# Mutating a minibinder against an SMI1/KNR4 family protein

The target was an SMI1/KNR4 family protein from Flavobacteriaceae, possibly a single domain of it.

Target sequence: MGNLPATEKEIAETEIRLGIKLPADYKEFLKIANGYPTYNDAVEPSFEKINQIEYLKNFDPDMIKIWSQKQTEDIGKELNKSIIVAGKQEEQWFLLIPPTDKNDKWKYWKFASWIPGEIEYKNLTEYFLDTINGIE

Starting binder, 70 residues: SRLSRRGRRLRRRLRRALERAEREGELVLAWFTRRLLRQLERGRVSPDQVEEAIEEMRERWPEEFEKVFG

Backbone model:
């Protein structure tokens, strides 16, 4: 009931709502699990259902303001473009950051209360592998 | 949740740092410290993780860190 795969229609509706095409690996993950509660939110945030993801600037504009200080403005710029896909009710987030240029790639960021700043991953697989290794 | 003696010492250090960060207008350190304190009090991070986070703050933002934690 709760974790049924996302349908192609649900994903497409969200892409229209956000005005952007989501990265392929994230869409494949959604087709495995739409909404993914964490076993241990000290390790990973709970992933949102596809209809609940949104731009971070709309979800938490104060976050953008705080991190746009002079010494962290590069982080603030990336946060301003980001989509929150996990952790909306938690103290850590997983963010997808769309490329600015067609030659750039999506960025995959973890942002947590106990990690100063961002941790950047190459893709969703790298994030999940890191999460498994961090359980030790 | 119950904190160890070490955890209680870190809680006091974080509370003092939060007050200083707010007073000094260090928004990022205040934001991070407040959330780190909350997670420590909830038992969601260990004292080791808190000390690592404090050291990472020092390494990443040394001037701001000194104003807040020094």
């Amino acid at each position: 009931m709760g974790n049924l795969p996302a349908t192609e229609k649900e994903i497409a509706e969200t892409e229209i709502r956000l005005g952007i095409k989501l990265p392929a690996d994230y869409k494949e993950f959604l087709k495995i699990a739409n909404g993914y509660p964490t076993y241990n939110d000290a390790v990973e945030p709970s992933f949102e259902k596809i209809n609940q993801i949104e731009y971070l600037k709309n979800f938490d504009p104060d976050m953008i303001k705080i991190w746009s200080q002079k010494q962290t403005e590069d982080i603030g710029k990336e946060l301003n473009k980001s989509i929150i896909v996990a952790g909306k009710q938690e103290e850590q987030w997983f963010l997808l950051i769309p490329p600015t240029d067609k030659n750039d790639k999506w960025k995959y960021w973890k942002f947590a209360s106990w990690i100063p700043g961002e941790i950047e991953y190459k893709n969703l697989t790298e994030y999940f592998l890191d999460t498994i290794n961090g359980i030790e | 949740s119950r904190l160890s003696r070490r955890g209680r010492r870190l809680r006091r250090r974080l509370r003092r740092a939060l007050e200083r960060a707010e007073r000094e207008g260090e928004l990022v350190l205040a934001w991070f410290t407040r959330r780190l304190l909350r997670q420590l009090e909830r038992g969601r991070v260990s004292p080791d993780q808190v000390e690592e986070a404090i050291e990472e703050m020092r390494e990443r933002w040394p001037e701001e860190f000194e104003k807040v934690f020094g």

The site on the target combined a helical patch (M63, I66, W67), a loop running from A112 to G117, and the acidic residues D41, E91 and E118. The binder faced it mainly with helices 2 and 3. All structures and outcomes here reflect a prediction model's view of the interface, and none was measured in a lab.

Each variant was made from the incumbent, the best design so far, and compared with it.

## L36->W

The mutation L36->W, in binder helix 2, left the ranking about the same, and leucine was kept. Both side chains lay against target W114, so the larger ring apparently offered no net advantage.

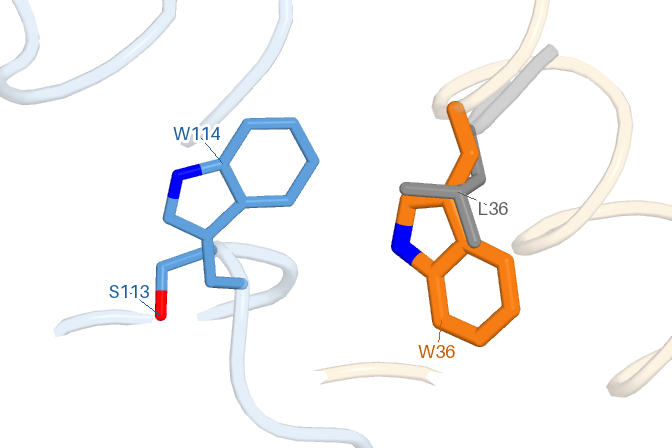
Binder L36->W beside target S113 and W114, with the old side chain gray, the new one orange and target residues blue. The close-ups each come from a single predicted structure, whose polar contacts are dashed; the discussion ignores those that don't recur across predictions.

## E56->R

With E56->R, in helix 3, predicted binding was far stronger, and this variant became the incumbent. Glutamate had rested against target P116. Arginine instead contacted target I115 and hydrogen-bonded to the backbone of target W114 and I115. Arginine can donate hydrogen bonds to backbone carbonyls, which a glutamate carboxylate cannot, and this probably suited the loop.

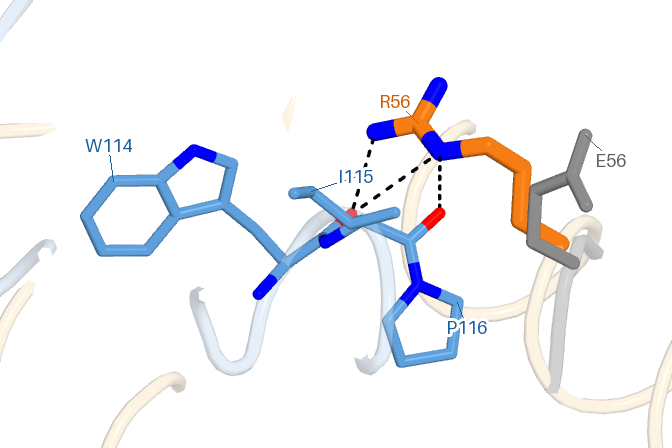
Binder E56->R with target W114, I115 and P116.

## F32->H

The helix 2 variant F32->H ranked far lower and was dropped. Histidine kept phenylalanine's contacts with target S113 and P116, reached target W67 and hydrogen-bonded to the S113 backbone. Meanwhile, binder R56 lost its hydrogen bond to target W114. The cost of burying a polar ring among nonpolar neighbours may have outweighed the new contacts.

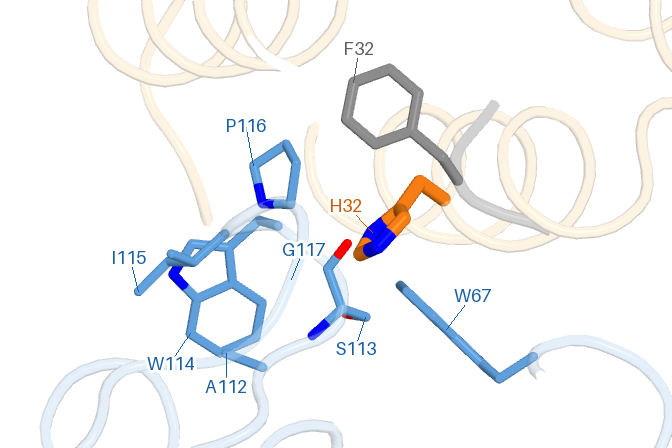
Binder F32->H near target W67 and the A112 to G117 loop.

## E64->G

Predicted binding was far weaker after E64->G, in helix 4, so glutamate stayed. It had touched target Q71, whereas the glycine variant could not be placed reliably on the target. Glycine's flexibility may have destabilized the helix.

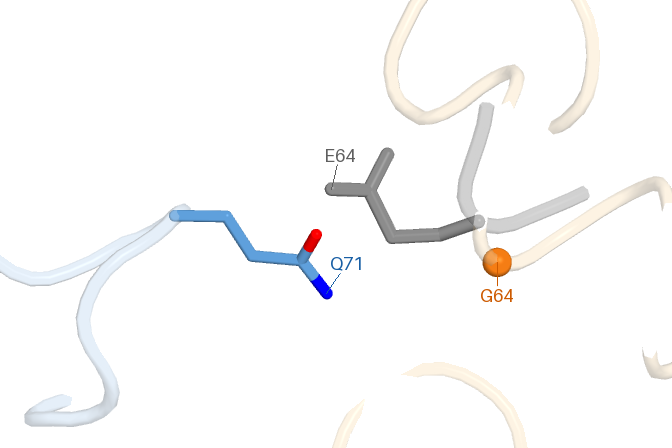
Binder E64->G with target Q71.

## E26->D

E26->D, in a binder loop, made little difference to the ranking and was not carried forward. The shorter acid hydrogen-bonded to target Q69 instead of Q71, and neighbouring binder L27 gained contacts with target K65 and Q69. The two arrangements seemed roughly equivalent.

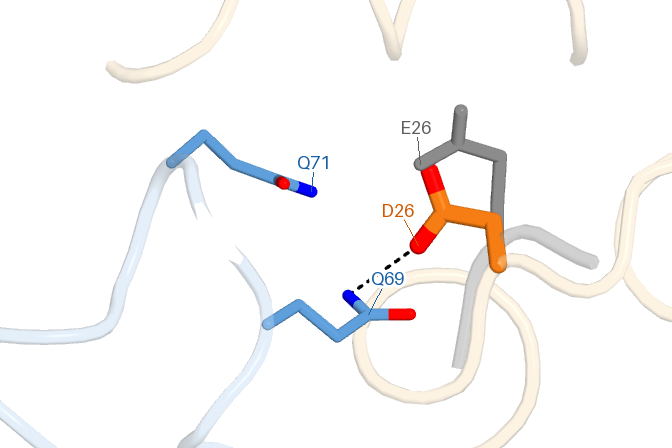
Binder E26->D with target Q69 and Q71.

## W31->Y

W31->Y, in helix 2, ranked far below the incumbent. Tryptophan had spanned target M63, I66 and W67 in the helical patch and A112 and S113 in the loop. With tyrosine, no dependable binding arrangement emerged. A smaller ring with a polar tip probably could not bridge these surfaces as well.

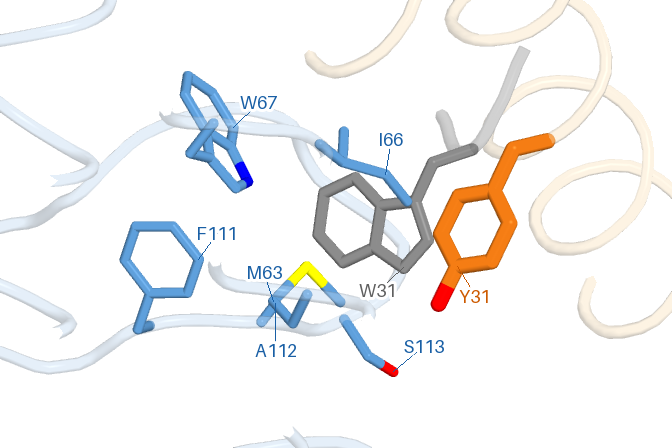
Binder W31->Y among target M63, I66, W67 and F111 to S113.

## V28->A

Trimming a helix 2 side chain with V28->A made predicted binding far weaker. Valine had sat against target I66 and W67, while alanine reached only W67. Removing two methyl groups likely left the hydrophobic patch underfilled, despite new contacts elsewhere. Valine was retained.

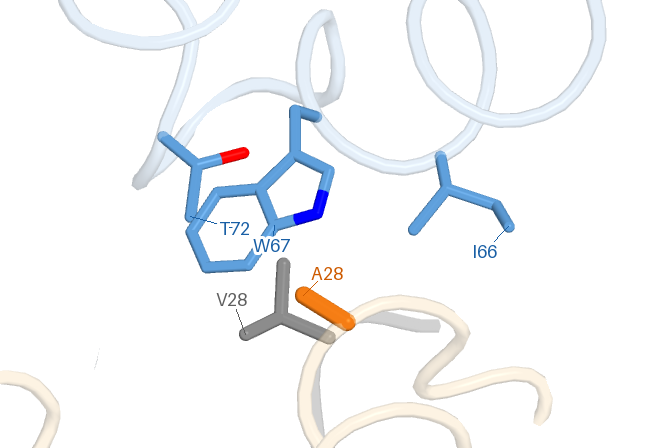
Binder V28->A with target I66, W67 and T72.

## L27->V

The variant L27->V, also in helix 2, ranked far lower. Leucine had touched target I66 and Q69, but valine kept only I66, and binder W31 lost contact with target A112 and S113. Valine is shorter and less favourable in helices, and either property could have disturbed this region.

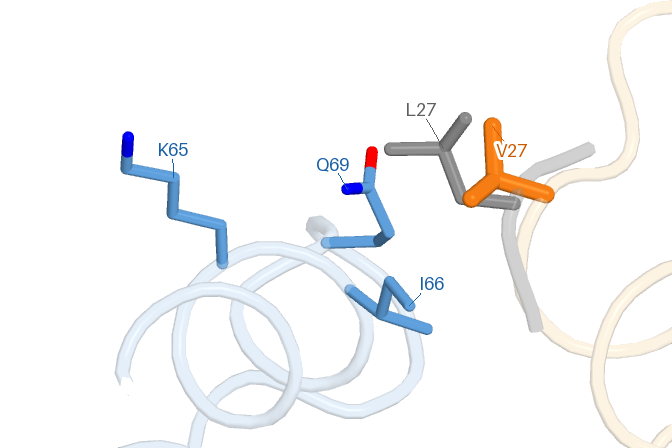
Binder L27->V with target K65, I66 and Q69.

## W31->F

For W31->F, predicted binding was far weaker, and tryptophan stayed. Its broad contact with the target's helical patch and loop gave way to an uncertain placement of the binder. Since phenylalanine lacks a hydroxyl, tyrosine's polar tip was unlikely to be the whole problem earlier. Both results pointed to a need for the larger indole ring.

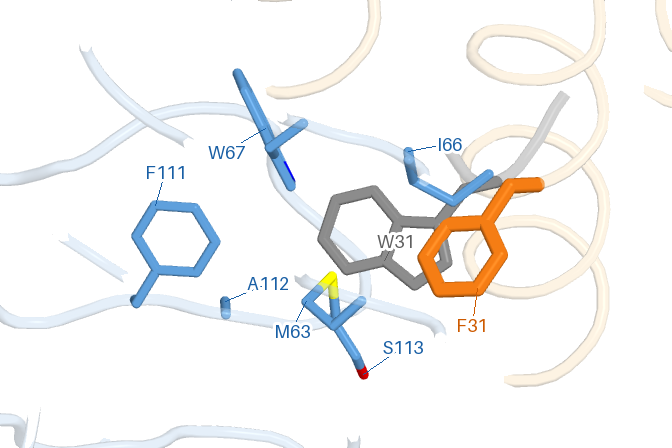
Binder W31->F among target M63, I66, W67 and F111 to S113.

## V28->I

V28->I ranked far lower and was discarded. Valine had fitted against target I66 and W67, but the isoleucine variant yielded no trustworthy complex to inspect. Together with the alanine result, this suggested a closely fitted space with little tolerance for a smaller or larger side chain.

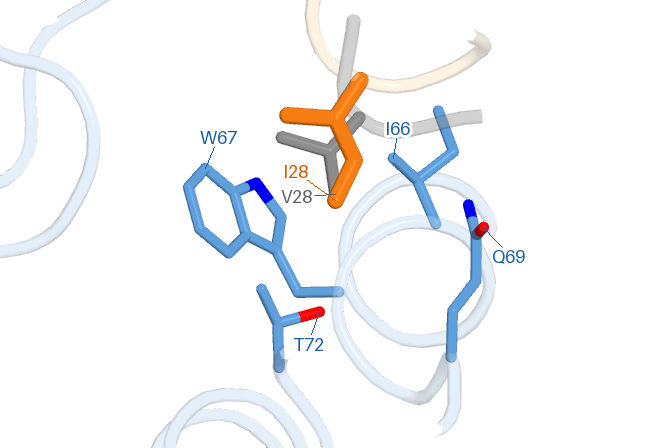
Binder V28->I with target I66, W67, Q69 and T72.

## R42->D

Reversing a helix 2 charge with R42->D left predicted binding far weaker. Arginine had only grazed target E91 in the incumbent, yet with aspartate the binder had no reliable placement. Losing so slight a contact hardly explained this, although an acid near target E91 might have introduced repulsion.

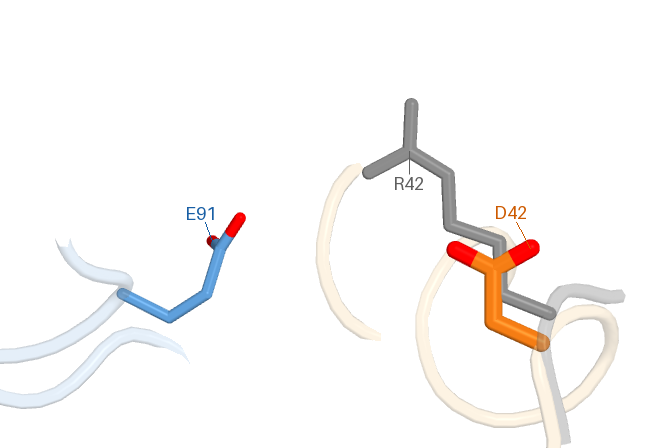
Binder R42->D with target E91.

## F32->M

F32->M ranked about level with the incumbent, which stayed in place. Methionine preserved the contacts with target S113 and P116 and added target W67. A flexible, nonpolar chain could apparently stand in for the aromatic ring.

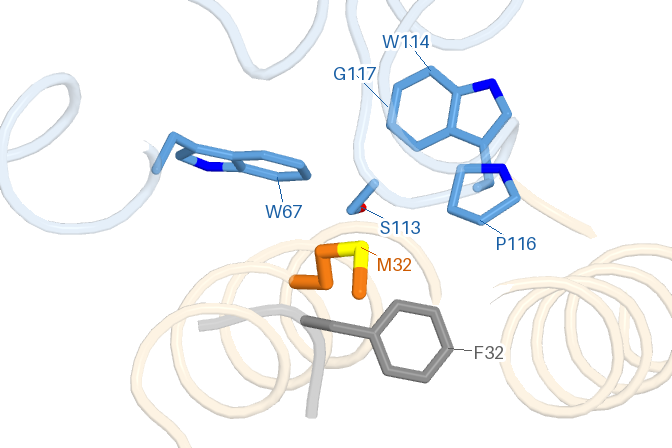
Binder F32->M with target W67, S113, W114, P116 and G117.

## F32->L

The mutation F32->L ranked far higher and joined R56 in a new incumbent. Leucine touched target W67 as well as phenylalanine's partners, S113 and P116. The backbone of binder L36 gained a hydrogen bond to target S113, and binder V45 met target W114, although binder R56 lost its hydrogen bond to that tryptophan's backbone.

Histidine and methionine had also reached target W67, so that contact alone could not explain the gain. Leucine's compact, branched, nonpolar shape plausibly let helix 2 sit better against the target loop.

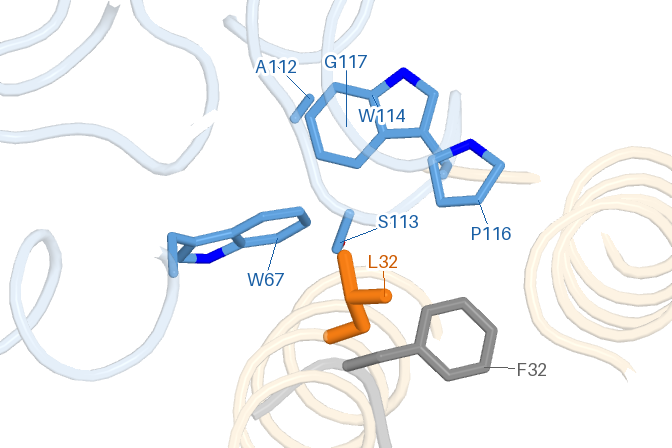
Binder F32->L near target W67 and loop residues including S113, W114 and P116.

## A53->F

With A53->F, in helix 3, predicted binding was weaker than for the new incumbent, so alanine remained. Both residues touched target W114, but with phenylalanine present, binder L36 and V45 lost their contacts with it. The hydrogen bond from the binder L36 backbone to target S113 also disappeared. The bulky ring may have displaced its neighbours.

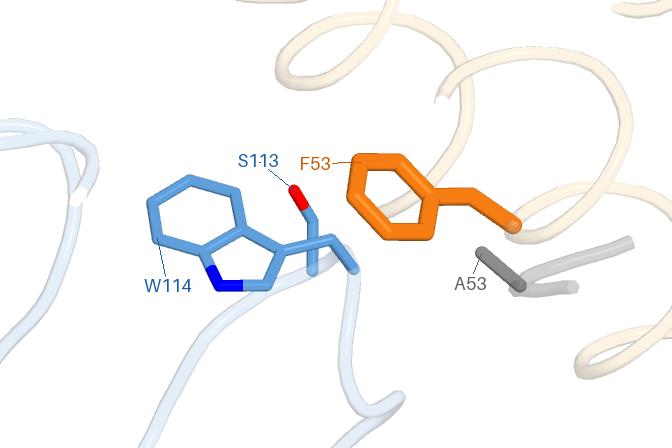
Binder A53->F with target S113 and W114.

## W31->H

W31->H ranked far lower and was not kept. Histidine retained target M63 and I66 and hydrogen-bonded to the target S113 backbone, but lost tryptophan's contacts with target W67 and F111. The new polar bond apparently could not make up for reduced hydrophobic coverage, in keeping with the other small rings tried here.

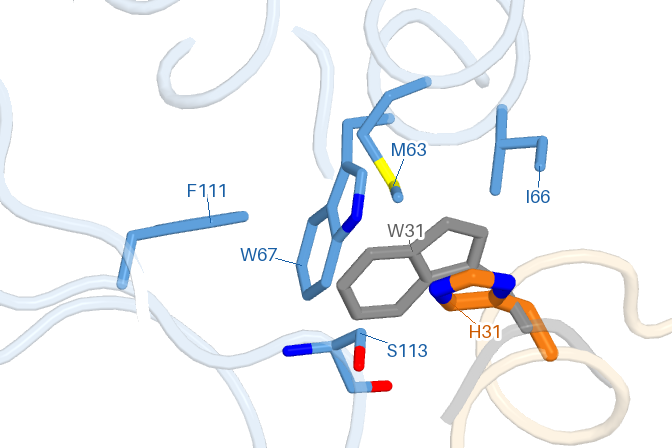
Binder W31->H with target M63, I66, W67, F111 and S113.

## E64->T

Predicted binding was essentially unchanged by E64->T, and the incumbent stood. Glutamate had lain against target Q71, which threonine only brushed. Neither the charge nor close contact therefore seemed essential, supporting the idea that glycine had acted through the backbone.

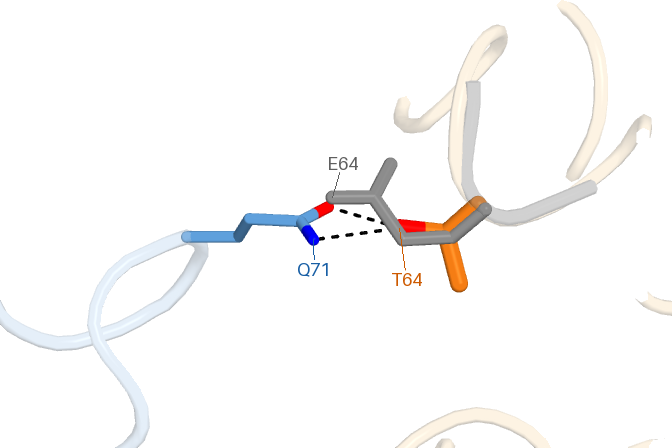
Binder E64->T with target Q71.

## The final design: E56->R and F32->L

The best design overall carried E56->R and F32->L. It ranked far higher than the start, and its interface was predicted with confidence.

Final sequence: SRLSRRGRRLRRRLRRALERAEREGELVLAWLTRRLLRQLERGRVSPDQVEEAIERMRERWPEEFEKVFG

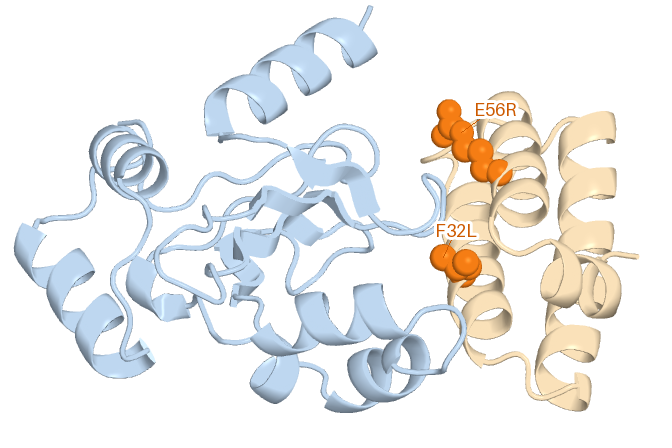
The final complex, with the target pale blue, the binder pale orange and the side chains from E56->R and F32->L as orange spheres.

## What this target wants from a binder

The predictions favored a closely fitted hydrophobic face on binder helix 2. Against the target's helical patch, this meant leucine at 27, valine at 28 and the broad ring of tryptophan at 31. At binder position 32, between target W67 and P116, leucine did best of the residues tried.

Along the target loop, they favored arginine at binder position 56 as a hydrogen-bond donor to the backbone, and a small residue at 53 beside target W114. Arginines also formed salt bridges in the final model: binder R35, R38 and R42 with target E91, binder R44 with target D41, and binder R60 with target E118. Of these, only R42 was tested.

The binder changes to avoid, by these predictions, were smaller rings at 31, resizing 28, shortening 27 to valine, a polar ring at 32, an acid at 42, bulk at 53 and glycine at 64.